Biochemist: The target is a nuclear transport factor 2 family protein from Loigolactobacillus: MNKAQATQFMTVLYRDVMSRFALDKLDQYFTSNYLQTTNGQQLNYSQVKQHLANLQQNLDHLVFSYFHDVVFDEATQTITVAYQLTATQHNGHQALAEVISIFTFTNDKLSRCHELIIPLMQDDRSFIDLATK

The starting antibody Fv, with heavy (H:) and light (L:) chains each numbered sequentially, is: VH: EVQLVESGGGLVQPGKSLKLSCEASGFTFSDYAMHWVRQAPGRGLESVAYITGDSDKIKYADAVKGRFTVSRDNAKNLLFLQMNILKSEDTAMYYCARLGSKSAYWGQGTMVTVSS VL: DIQMTQSPSSLPASLGDRVTINCQASQDFLGFLNWYQQKPGKAPKLLIYYADRLADGVPSRFSGSGSGRDSSFTISSLESEDIGSYYCQQYVKAPWTFGPGTKLEIK

Folding the sequences together gives this model.
């Protein structure tokens, strides 16, 4: 992939699949051996899918901003994206976080992610807890 | 199972007040934002009021702002709509609703008629 | 408040027809748009969520699409039980506002 293609891939994934909890489409974007490290916690593809299912049960909205920073290295097929994440709970409360994610492509699918999620407010740590329940 | 039951509707003269109630059951009431939605006879759905689970954020439709007050008693699983200075255009079926992203629950509605 | 419009306001159609109803929001709804069916004397029923996802138990002849400010709702082949009113609803910003409705009638 080139930078434009990789950026479009991530944009479609986040806005059309992740934000809509389209779990049936995840295998179009991730390799079966995908591995993610989020805040030091390691998740495989099945665990990420379960994580998204848990978010779907606990949230009314999951919104990803446009990528305010994008870095792409064509030689390693690696994209870094930075964005804000807003989650709205069923009681109407919102949690906000800043996210930096580094993804590696293998055969035009995501095979690895290393990311940090930083809450923007004190009680936004519960966003991660909502996702792990 | 989720149930919402409205009460307090009736015939009332313009300028008078009426208080609607909604009793919720089958879910943890305080975990959910709640809505009042109305429908005038032969007309469409119109959002009236919104209240967060802990009542810290409240929104009203422009047509009722300053006249209607939404509140809730989480200990009793009750949602309220205080309607003051009623007008003929407030005549509608009033629904209590729990509206979410992938599910929606509505009561049967309570009819409010504002007529001389 | 986010203003919602729908077209057409009334839609006469024949059994078996493909029916399309359009909805527009005054702001980007970010995919947070629902479609409801309401039959006379009944509370609304959720059909479509996230603009294009079918709610549980809803027949596959119903579908939705849309992004930005625009959404459409389609019945692929109209059946007699589909008579009623259809409403779009945004849930990106409270209060959750509804479109004015489309009354679907058999001609």
């Amino acid at each position: 992939m080139n930078k434009a293609q990789a950026t479009q891939f991530m944009t479609v994934l986040y806005r059309d699949v992740m934000s809509r909890f389209a779990l049936d489409k995840l295998d179009q974007y991730f390799t079966s051996n995908y591995l993610q490290t989020t805040n030091g916690q390691q998740l495989n593809y099945s665990q990420v899918k379960q994580h998204l299912a848990n978010l779907q049960q606990n949230l009314d909205h999951l919104v990803f901003s446009y990528f305010h920073d994008v870095v792409f290295d064509e030689a390693t097929q690696t994209i870094t994206v930075a964005y804000q994440l807003t989650a709205t709970q069923h009681n109407g409360h919102q949690a906000l976080a800043e996210v930096i994610s580094i993804f590696t492509f293998t055969n035009d699918k995501l095979s690895r992610c290393h990311e940090l999620i930083i809450p923007l407010m004190q009680d936004d740590r519960s966003f991660i807890d909502l996702a792990t329940k | 199972e989720v149930q919402l039951v409205e009460s307090g509707g009736g015939l009332v003269q313009p300028g008078k007040s009426l208080k609607l109630s909604c009793e919720a059951s089958g879910f943890t009431f305080s975990d959910y934002a709640m809505h009042w939605v109305r429908q005038a006879p032969g007309r469409g759905l119109e959002s009236v009021a919104y209240i967060t689970g802990d009542s810290d954020k409240i929104k009203y439709a422009d047509a009722v702002k300053g006249r209607f007050t939404v509140s809730r008693d989480n200990a009793k699983n009750l949602l309220f709509l205080q309607m003051n200075i009623l007008k003929s255009e407030d005549t509608a079926m009033y629904y209590c609703a729990r509206l979410g992203s992938k599910s929606a629950y509505w009561g049967q509605g309570t009819m409010v008629t504002v007529s001389s | 408040d986010i203003q919602m419009t729908q077209s057409p306001s009334s839609l006469p159609a024949s059994l078996g027809d493909r029916v399309t109803i359009n909805c527009q929001a005054s702001q980007d709804f970010l995919g947070f748009l629902n479609w409801y069916q309401q039959k006379p004397g009944k509370a609304p029923k959720l059909l479509i969520y996230y603009a294009d996802r079918l709610a549980d138990g809803v027949p596959s002849r119903f579908s939705g699409s849309g992004s930005g400010r625009d959404s459409s709702f389609t019945i692929s082949s109209l059946e007699s039980e589909d008579i009623g009113s259809y409403y779009c609803q945004q849930y990106v910003k409270a209060p959750w506002t509804f479109g004015p409705g489309t009354k679907l009638e058999i001609k």

Structural biologist: All structures and outcomes here are computed predictions, untested by experiment.

Biochemist: Is complex formation predicted to be favoured by H:Ala33Leu with H:Leu99Phe? H:Ala33, in CDR-H1, hydrogen-bonds backbone to backbone with target His90, while H:Leu99 has no lasting contact.

Structural biologist: Strongly disfavoured. No reliable binding arrangement emerges. Extra bulk may push the two backbones apart, though either mutation could be responsible.

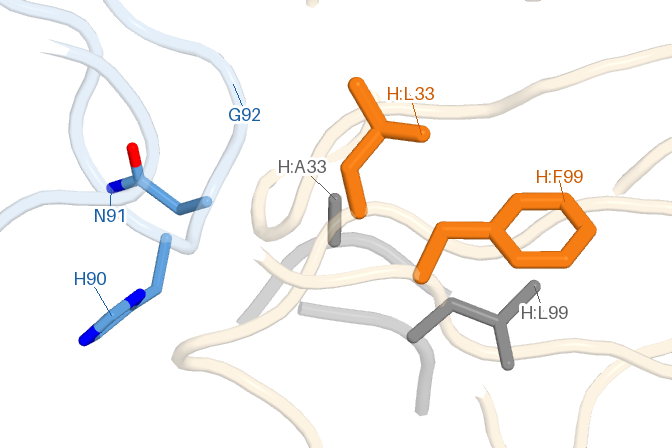
H:Ala33Leu and H:Leu99Phe near target His90, Asn91 and Gly92, with old side chains gray, new ones orange and target residues blue. In every panel, a dashed line is a polar contact in that particular model; the text follows the consensus of the predictions, so the two can differ.

Biochemist: Do H:Tyr32Asp, H:Gly100Asp and H:Ser101Arg disrupt the modelled association? The tyrosine rests against target His90; in CDR-H3, the glycine grazes target Asp60 and the serine hydrogen-bonds to its backbone.

Structural biologist: Yes, severely, and the binder's placement becomes uncertain. Losing the ring and putting a negative charge beside target Asp60 are both plausible causes.

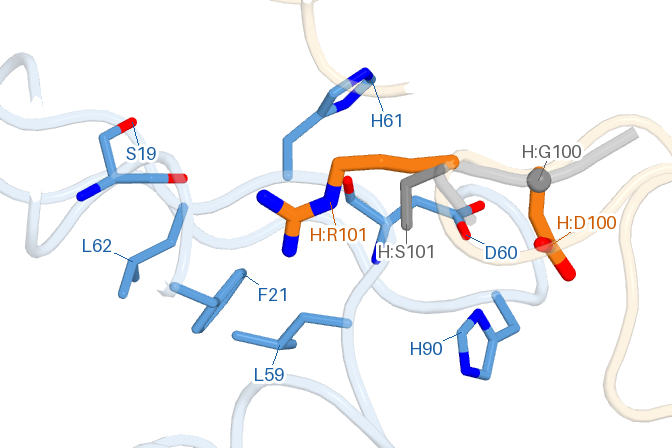
H:Ser101Arg and H:Gly100Asp overlaid on the earlier pose, near target Asp60, His61 and His90.

Biochemist: What affinity change is expected for H:Ala33Tyr with H:Lys102Leu? The alanine bonds to target His90, and the lysine lies against target Gln56.

Structural biologist: A decrease, with no dependable pose. The tyrosine may crowd the target loop, or leucine may suit the polar glutamine poorly.

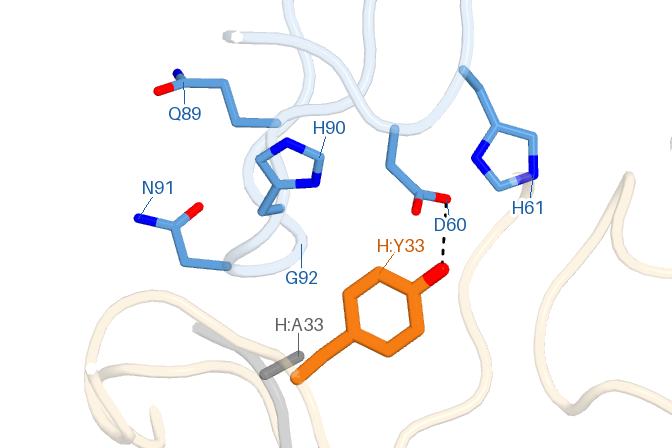
H:Ala33Tyr beside target His90, Asn91 and Gly92.

Biochemist: In which direction do L:Gly31His and L:Phe32Leu push predicted binding? In CDR-L1, the glycine brushes target Arg20, and the phenylalanine covers target His61 and Val63.

Structural biologist: Upward, making this the best design so far. L:His31 hydrogen-bonds to the target Ser19 backbone and nestles against Ser19 and Arg20, while L:Leu32 keeps the phenylalanine's partners. H:Lys102 gains a bond to the target Gln56 backbone, and L:Tyr91 loses one to target His61. Histidine probably helps by reaching a helix glycine scarcely could, though the mutations aren't separated.

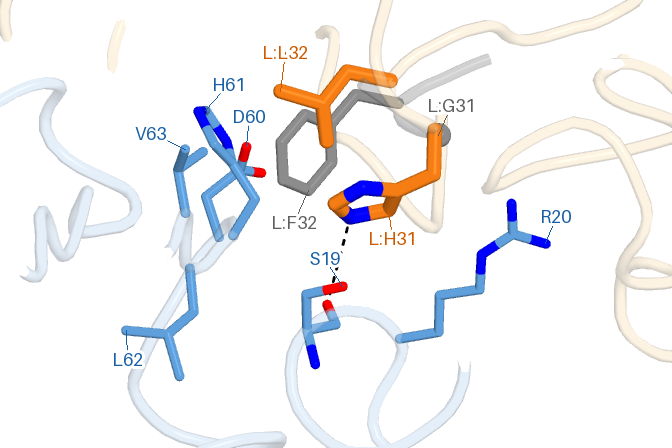
L:Phe32Leu and L:Gly31His with target Ser19, Arg20, His61 and Val63.

Biochemist: From that design, classify the predicted effect of H:Ala33Thr, H:Thr52Asn and H:Asp54Gln. The alanine bonds to target His90; in CDR-H2, the threonine meets target Gly92 and the aspartate hydrogen-bonds to target His93.

Structural biologist: Binding is greatly decreased, and the pose is unresolved. All three face one short target segment, whose close fit may not tolerate even modest reshaping.

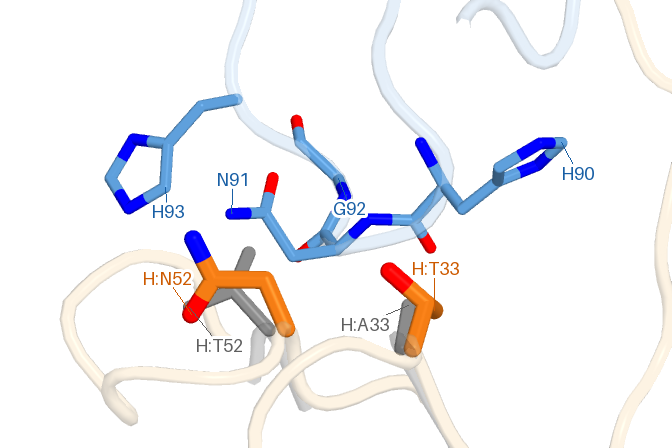
H:Ala33Thr and H:Thr52Asn overlaid on the earlier pose, near target His90 through His93.

Biochemist: Do the predictions favour complex formation with H:Asp31Arg, H:Ala33Phe and L:Leu32Asp? The heavy-chain pair make backbone bonds to target Asn91 and His90, and the leucine contacts target His61 and Val63.

Structural biologist: They strongly disfavour it, giving no trustworthy pose. Phenylalanine may be too large there, and aspartate would put charge against a hydrophobic valine.

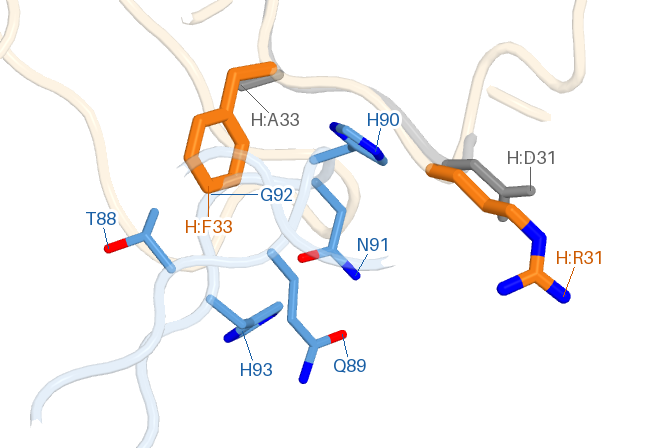
H:Ala33Phe and H:Asp31Arg overlaid on the earlier pose, near target His90 and Asn91.

Biochemist: Are H:Ser30Asn and L:Leu32His predicted to disrupt association? The serine only skims target Asn91; the leucine sits on target His61 and Val63.

Structural biologist: Yes, badly; the complex is left poorly defined. Since the serine contributes little contact, I suspect the more polar ring replacing leucine, without ruling out the asparagine.

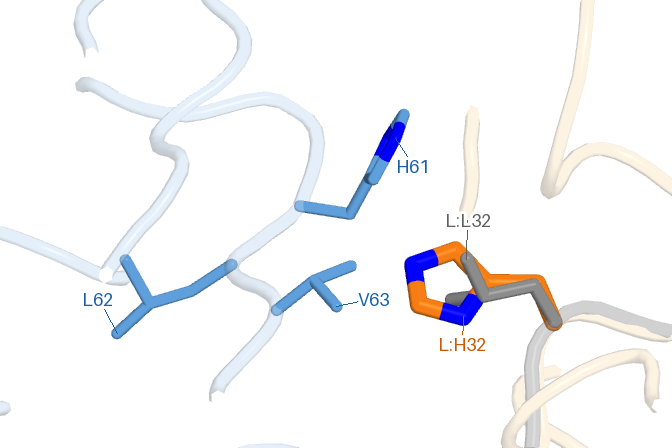
L:Leu32His overlaid on the earlier pose, near target His61, Leu62 and Val63.

Biochemist: What should happen to affinity with H:Ser101Gly and L:Leu32Arg? The serine hydrogen-bonds to target Asp60, and the leucine touches target His61 and Val63.

Structural biologist: A large predicted decrease. Glycine hardly reaches target Asp60. Arginine keeps target His61 and bonds to Ser19 and the Leu62 backbone, but leaves Val63. L:Tyr91 regains its bond, while L:His31 loses target Ser19. The new bonds apparently can't repay those losses.

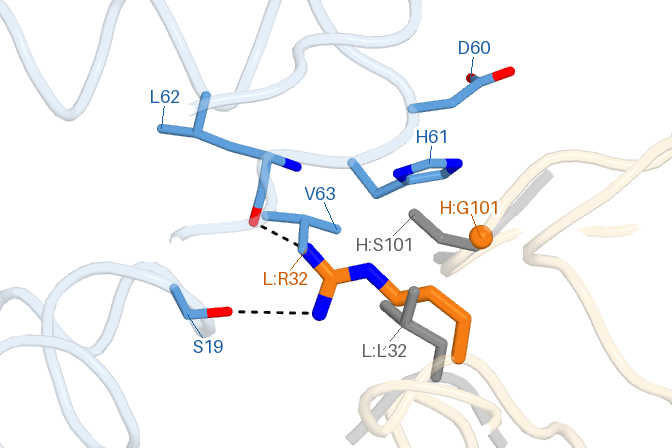
L:Leu32Arg and H:Ser101Gly with target Ser19, Asp60, His61 and Val63.

Biochemist: Which way do H:Ser101Tyr, L:His31Asn and L:Asp52Trp move computed binding? The serine bonds to target Asp60, the histidine to target Ser19, and the aspartate, in CDR-L2, forms a salt bridge with target Arg20.

Structural biologist: Downward, and the pose shifts. H:Tyr101 keeps a backbone bond to target Asp60 and spreads over His61 and Val63. But L:Asn31 has no stable partner, L:Trp52 only grazes target Arg15 and Arg20, and L:Tyr50 leaves target Arg20 and Phe21. Releasing the helix probably outweighs the contacts gained.

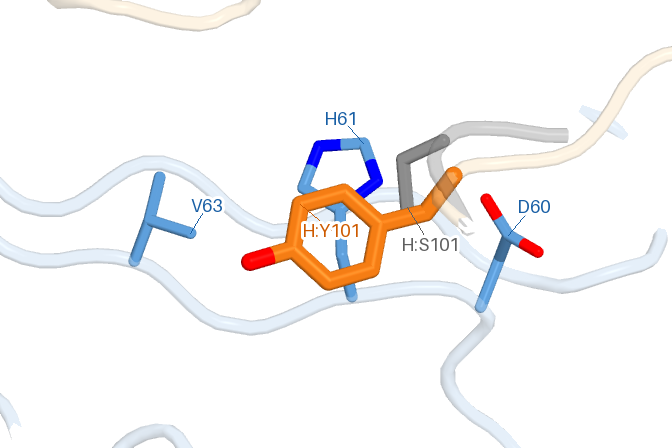
H:Ser101Tyr with target Asp60, His61 and Val63, the old binder overlaid on the new pose.

Biochemist: How would you classify predicted binding with H:Ala33Leu and H:Asp54Phe? The original residues hydrogen-bond to target His90 and His93, respectively.

Structural biologist: Sharply decreased, without a credible pose. Phenylalanine cannot supply aspartate's side-chain bond. Every design enlarging H:Ala33 has also fared worse, suggesting tight space, though always alongside other mutations.

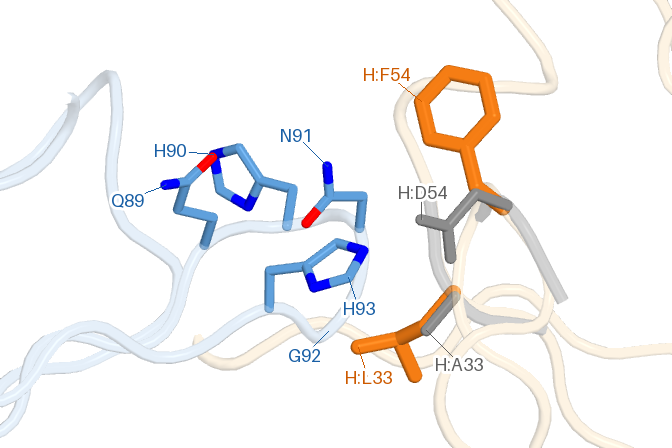
H:Ala33Leu and H:Asp54Phe overlaid on the earlier pose, near target His90 and His93.

Biochemist: Is the modelled complex favoured by H:Tyr50Leu with L:Leu32Tyr? The tyrosine lightly touches target Gly92, and the leucine lies over target His61 and Val63.

Structural biologist: Heavily disfavoured, with no clear placement. Phenylalanine fitted at L:32, so the ring alone is an unlikely cause. The added hydroxyl may fit poorly, or H:Tyr50 may support its loop.

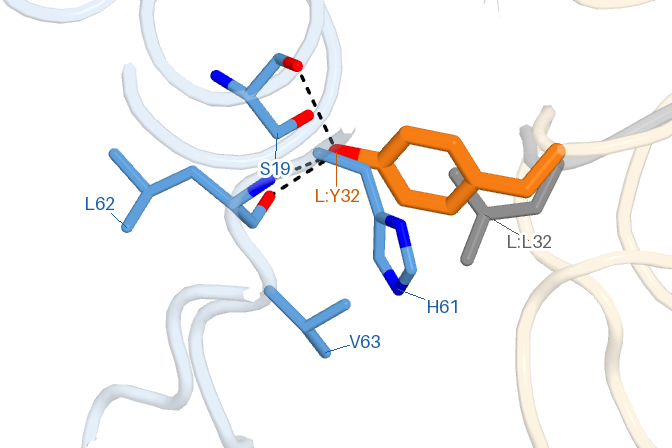
L:Leu32Tyr near target Ser19, His61 and Val63.

Biochemist: Do L:His31Ser and L:Leu32Thr disrupt predicted association? The histidine engages target Ser19 and Arg20, the leucine target His61 and Val63.

Structural biologist: No, it's about the same, and the best design so far stands. Serine merely brushes target Arg20, while threonine retains Val63, plausibly through its methyl group. New contacts may compensate, including an H:Asp54 salt bridge to target Arg125 and an H:Tyr50 bond to the target Gly92 backbone. So L:His31 isn't indispensable.

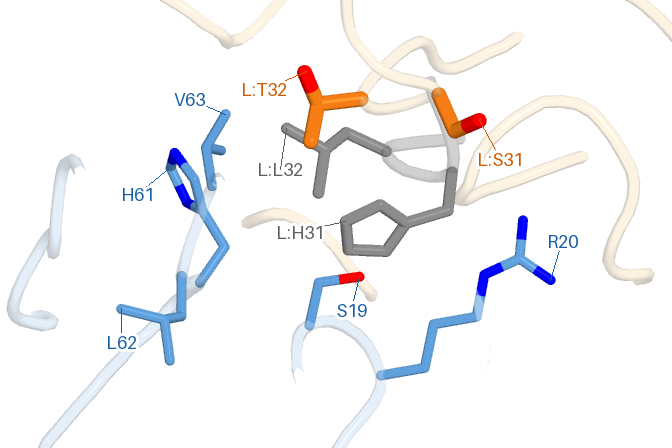
L:His31Ser and L:Leu32Thr with target Ser19, Arg20, His61 and Val63.

Biochemist: What is the expected affinity change for H:Asp31Asn with L:Asp52Ser? The first aspartate makes a backbone bond to target Asn91; the second pairs with target Arg20.

Structural biologist: A large decrease. H:Asn31 preserves its bond, but L:Ser52 has no lasting contact. L:His31 also loses target Ser19, and H:Lys102 its bond to target Gln56. The missing salt bridge is the likelier cause, perhaps because it steadies the light chain against the helix.

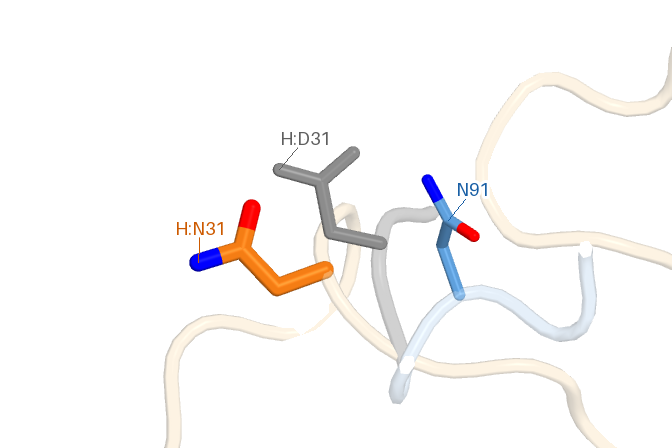
H:Asp31Asn beside target Asn91.

Biochemist: In which direction do H:Gly100Leu and L:Leu30Tyr push modelled binding? The glycine scarcely meets target Asp60, and the leucine contacts target Val63.

Structural biologist: Upward, so this becomes the best design so far. H:Leu100 fits against target Asp60 and His90, and L:Tyr30 reaches target Tyr66 while keeping Val63. H:Ser101 gains a bond to target Asp60, and the L:Gly66 backbone one to target Arg20. Both larger, uncharged side chains seem to fill unused space, so either or both may help.

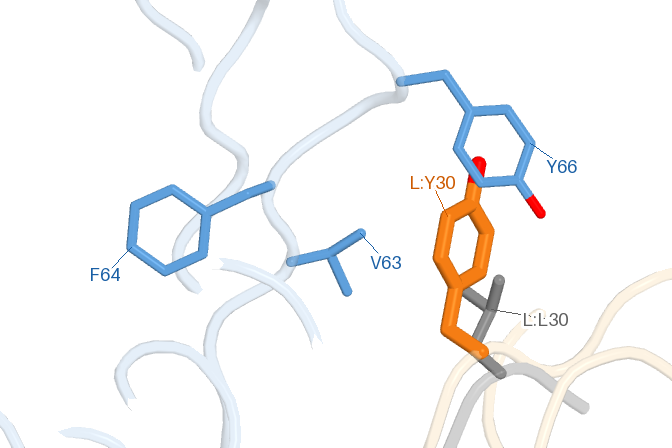
L:Leu30Tyr with target Val63, Phe64 and Tyr66.

Biochemist: Building on that, classify predicted binding with H:Lys102Arg, L:Tyr91Leu and L:Ala94Val. The lysine bonds to the target Gln56 backbone; in CDR-L3, the tyrosine leans on target His61 and the alanine has no stable contact.

Structural biologist: Increased, and all three are kept. H:Arg102 bonds to the backbones of both target Gln56 and Leu59, while L:Leu91 only grazes target His61 and L:Val94 still has no steady partner. L:Tyr30 trades target Tyr66 for Arg15, and L:Gly66 loses its bond. Arginine's multiple hydrogen-bond donors may explain the gain; the contacts reveal no benefit from the other two.

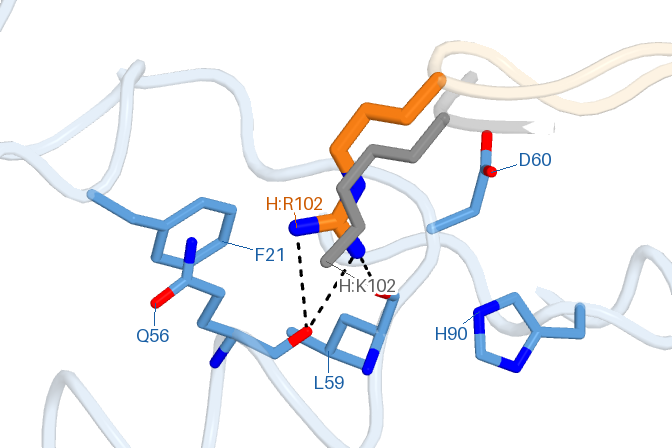
H:Lys102Arg with target Gln56, Leu59 and Asp60.

Biochemist: Which design is best overall?

Structural biologist: That one, with a confidently modelled interface and far better predicted binding than the start. It carries H:Gly100Leu, H:Lys102Arg, L:Leu30Tyr, L:Gly31His, L:Phe32Leu, L:Tyr91Leu and L:Ala94Val: VH: EVQLVESGGGLVQPGKSLKLSCEASGFTFSDYAMHWVRQAPGRGLESVAYITGDSDKIKYADAVKGRFTVSRDNAKNLLFLQMNILKSEDTAMYYCARLLSRSAYWGQGTMVTVSS VL: DIQMTQSPSSLPASLGDRVTINCQASQDFYHLLNWYQQKPGKAPKLLIYYADRLADGVPSRFSGSGSGRDSSFTISSLESEDIGSYYCQQLVKVPWTFGPGTKLEIK

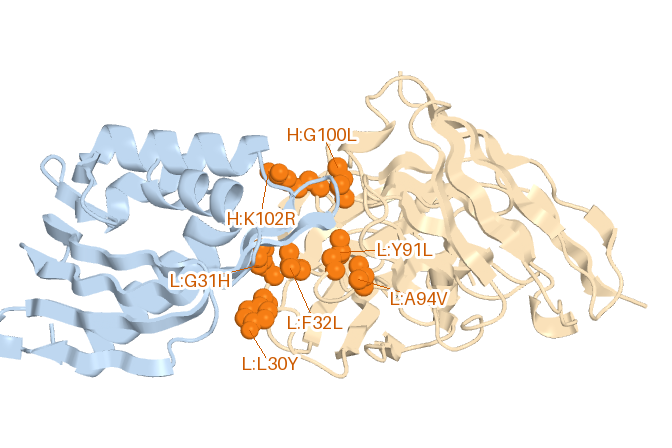
The final complex, target pale blue and binder pale orange, with side chains that differ from the start as orange spheres.

Biochemist: What does this target want from a binder?

Structural biologist: The predictions favour a close backbone fit from H:Asp31, H:Ala33 and H:Gly53 to target His90 and Asn91, flanked by the H:Tyr32 ring and H:Asp54 bonding to target His93. In CDR-H3, they favour leucine at H:100 and hydrogen-bonding serine at H:101 against target Asp60, with arginine at H:102 reaching the target backbone.

On the light chain, they favour tyrosine at L:30 and a hydrophobic contact from L:32 over target Val63. At the helix, L:Asp52 supplies negative charge for target Arg20, with L:Tyr50 and the more replaceable L:His31 alongside.

They argue against enlarging H:Ala33, removing the L:Asp52 charge, or putting charged residues, histidine or tyrosine at L:32. Since every design combines mutations, each single-position preference remains an inference.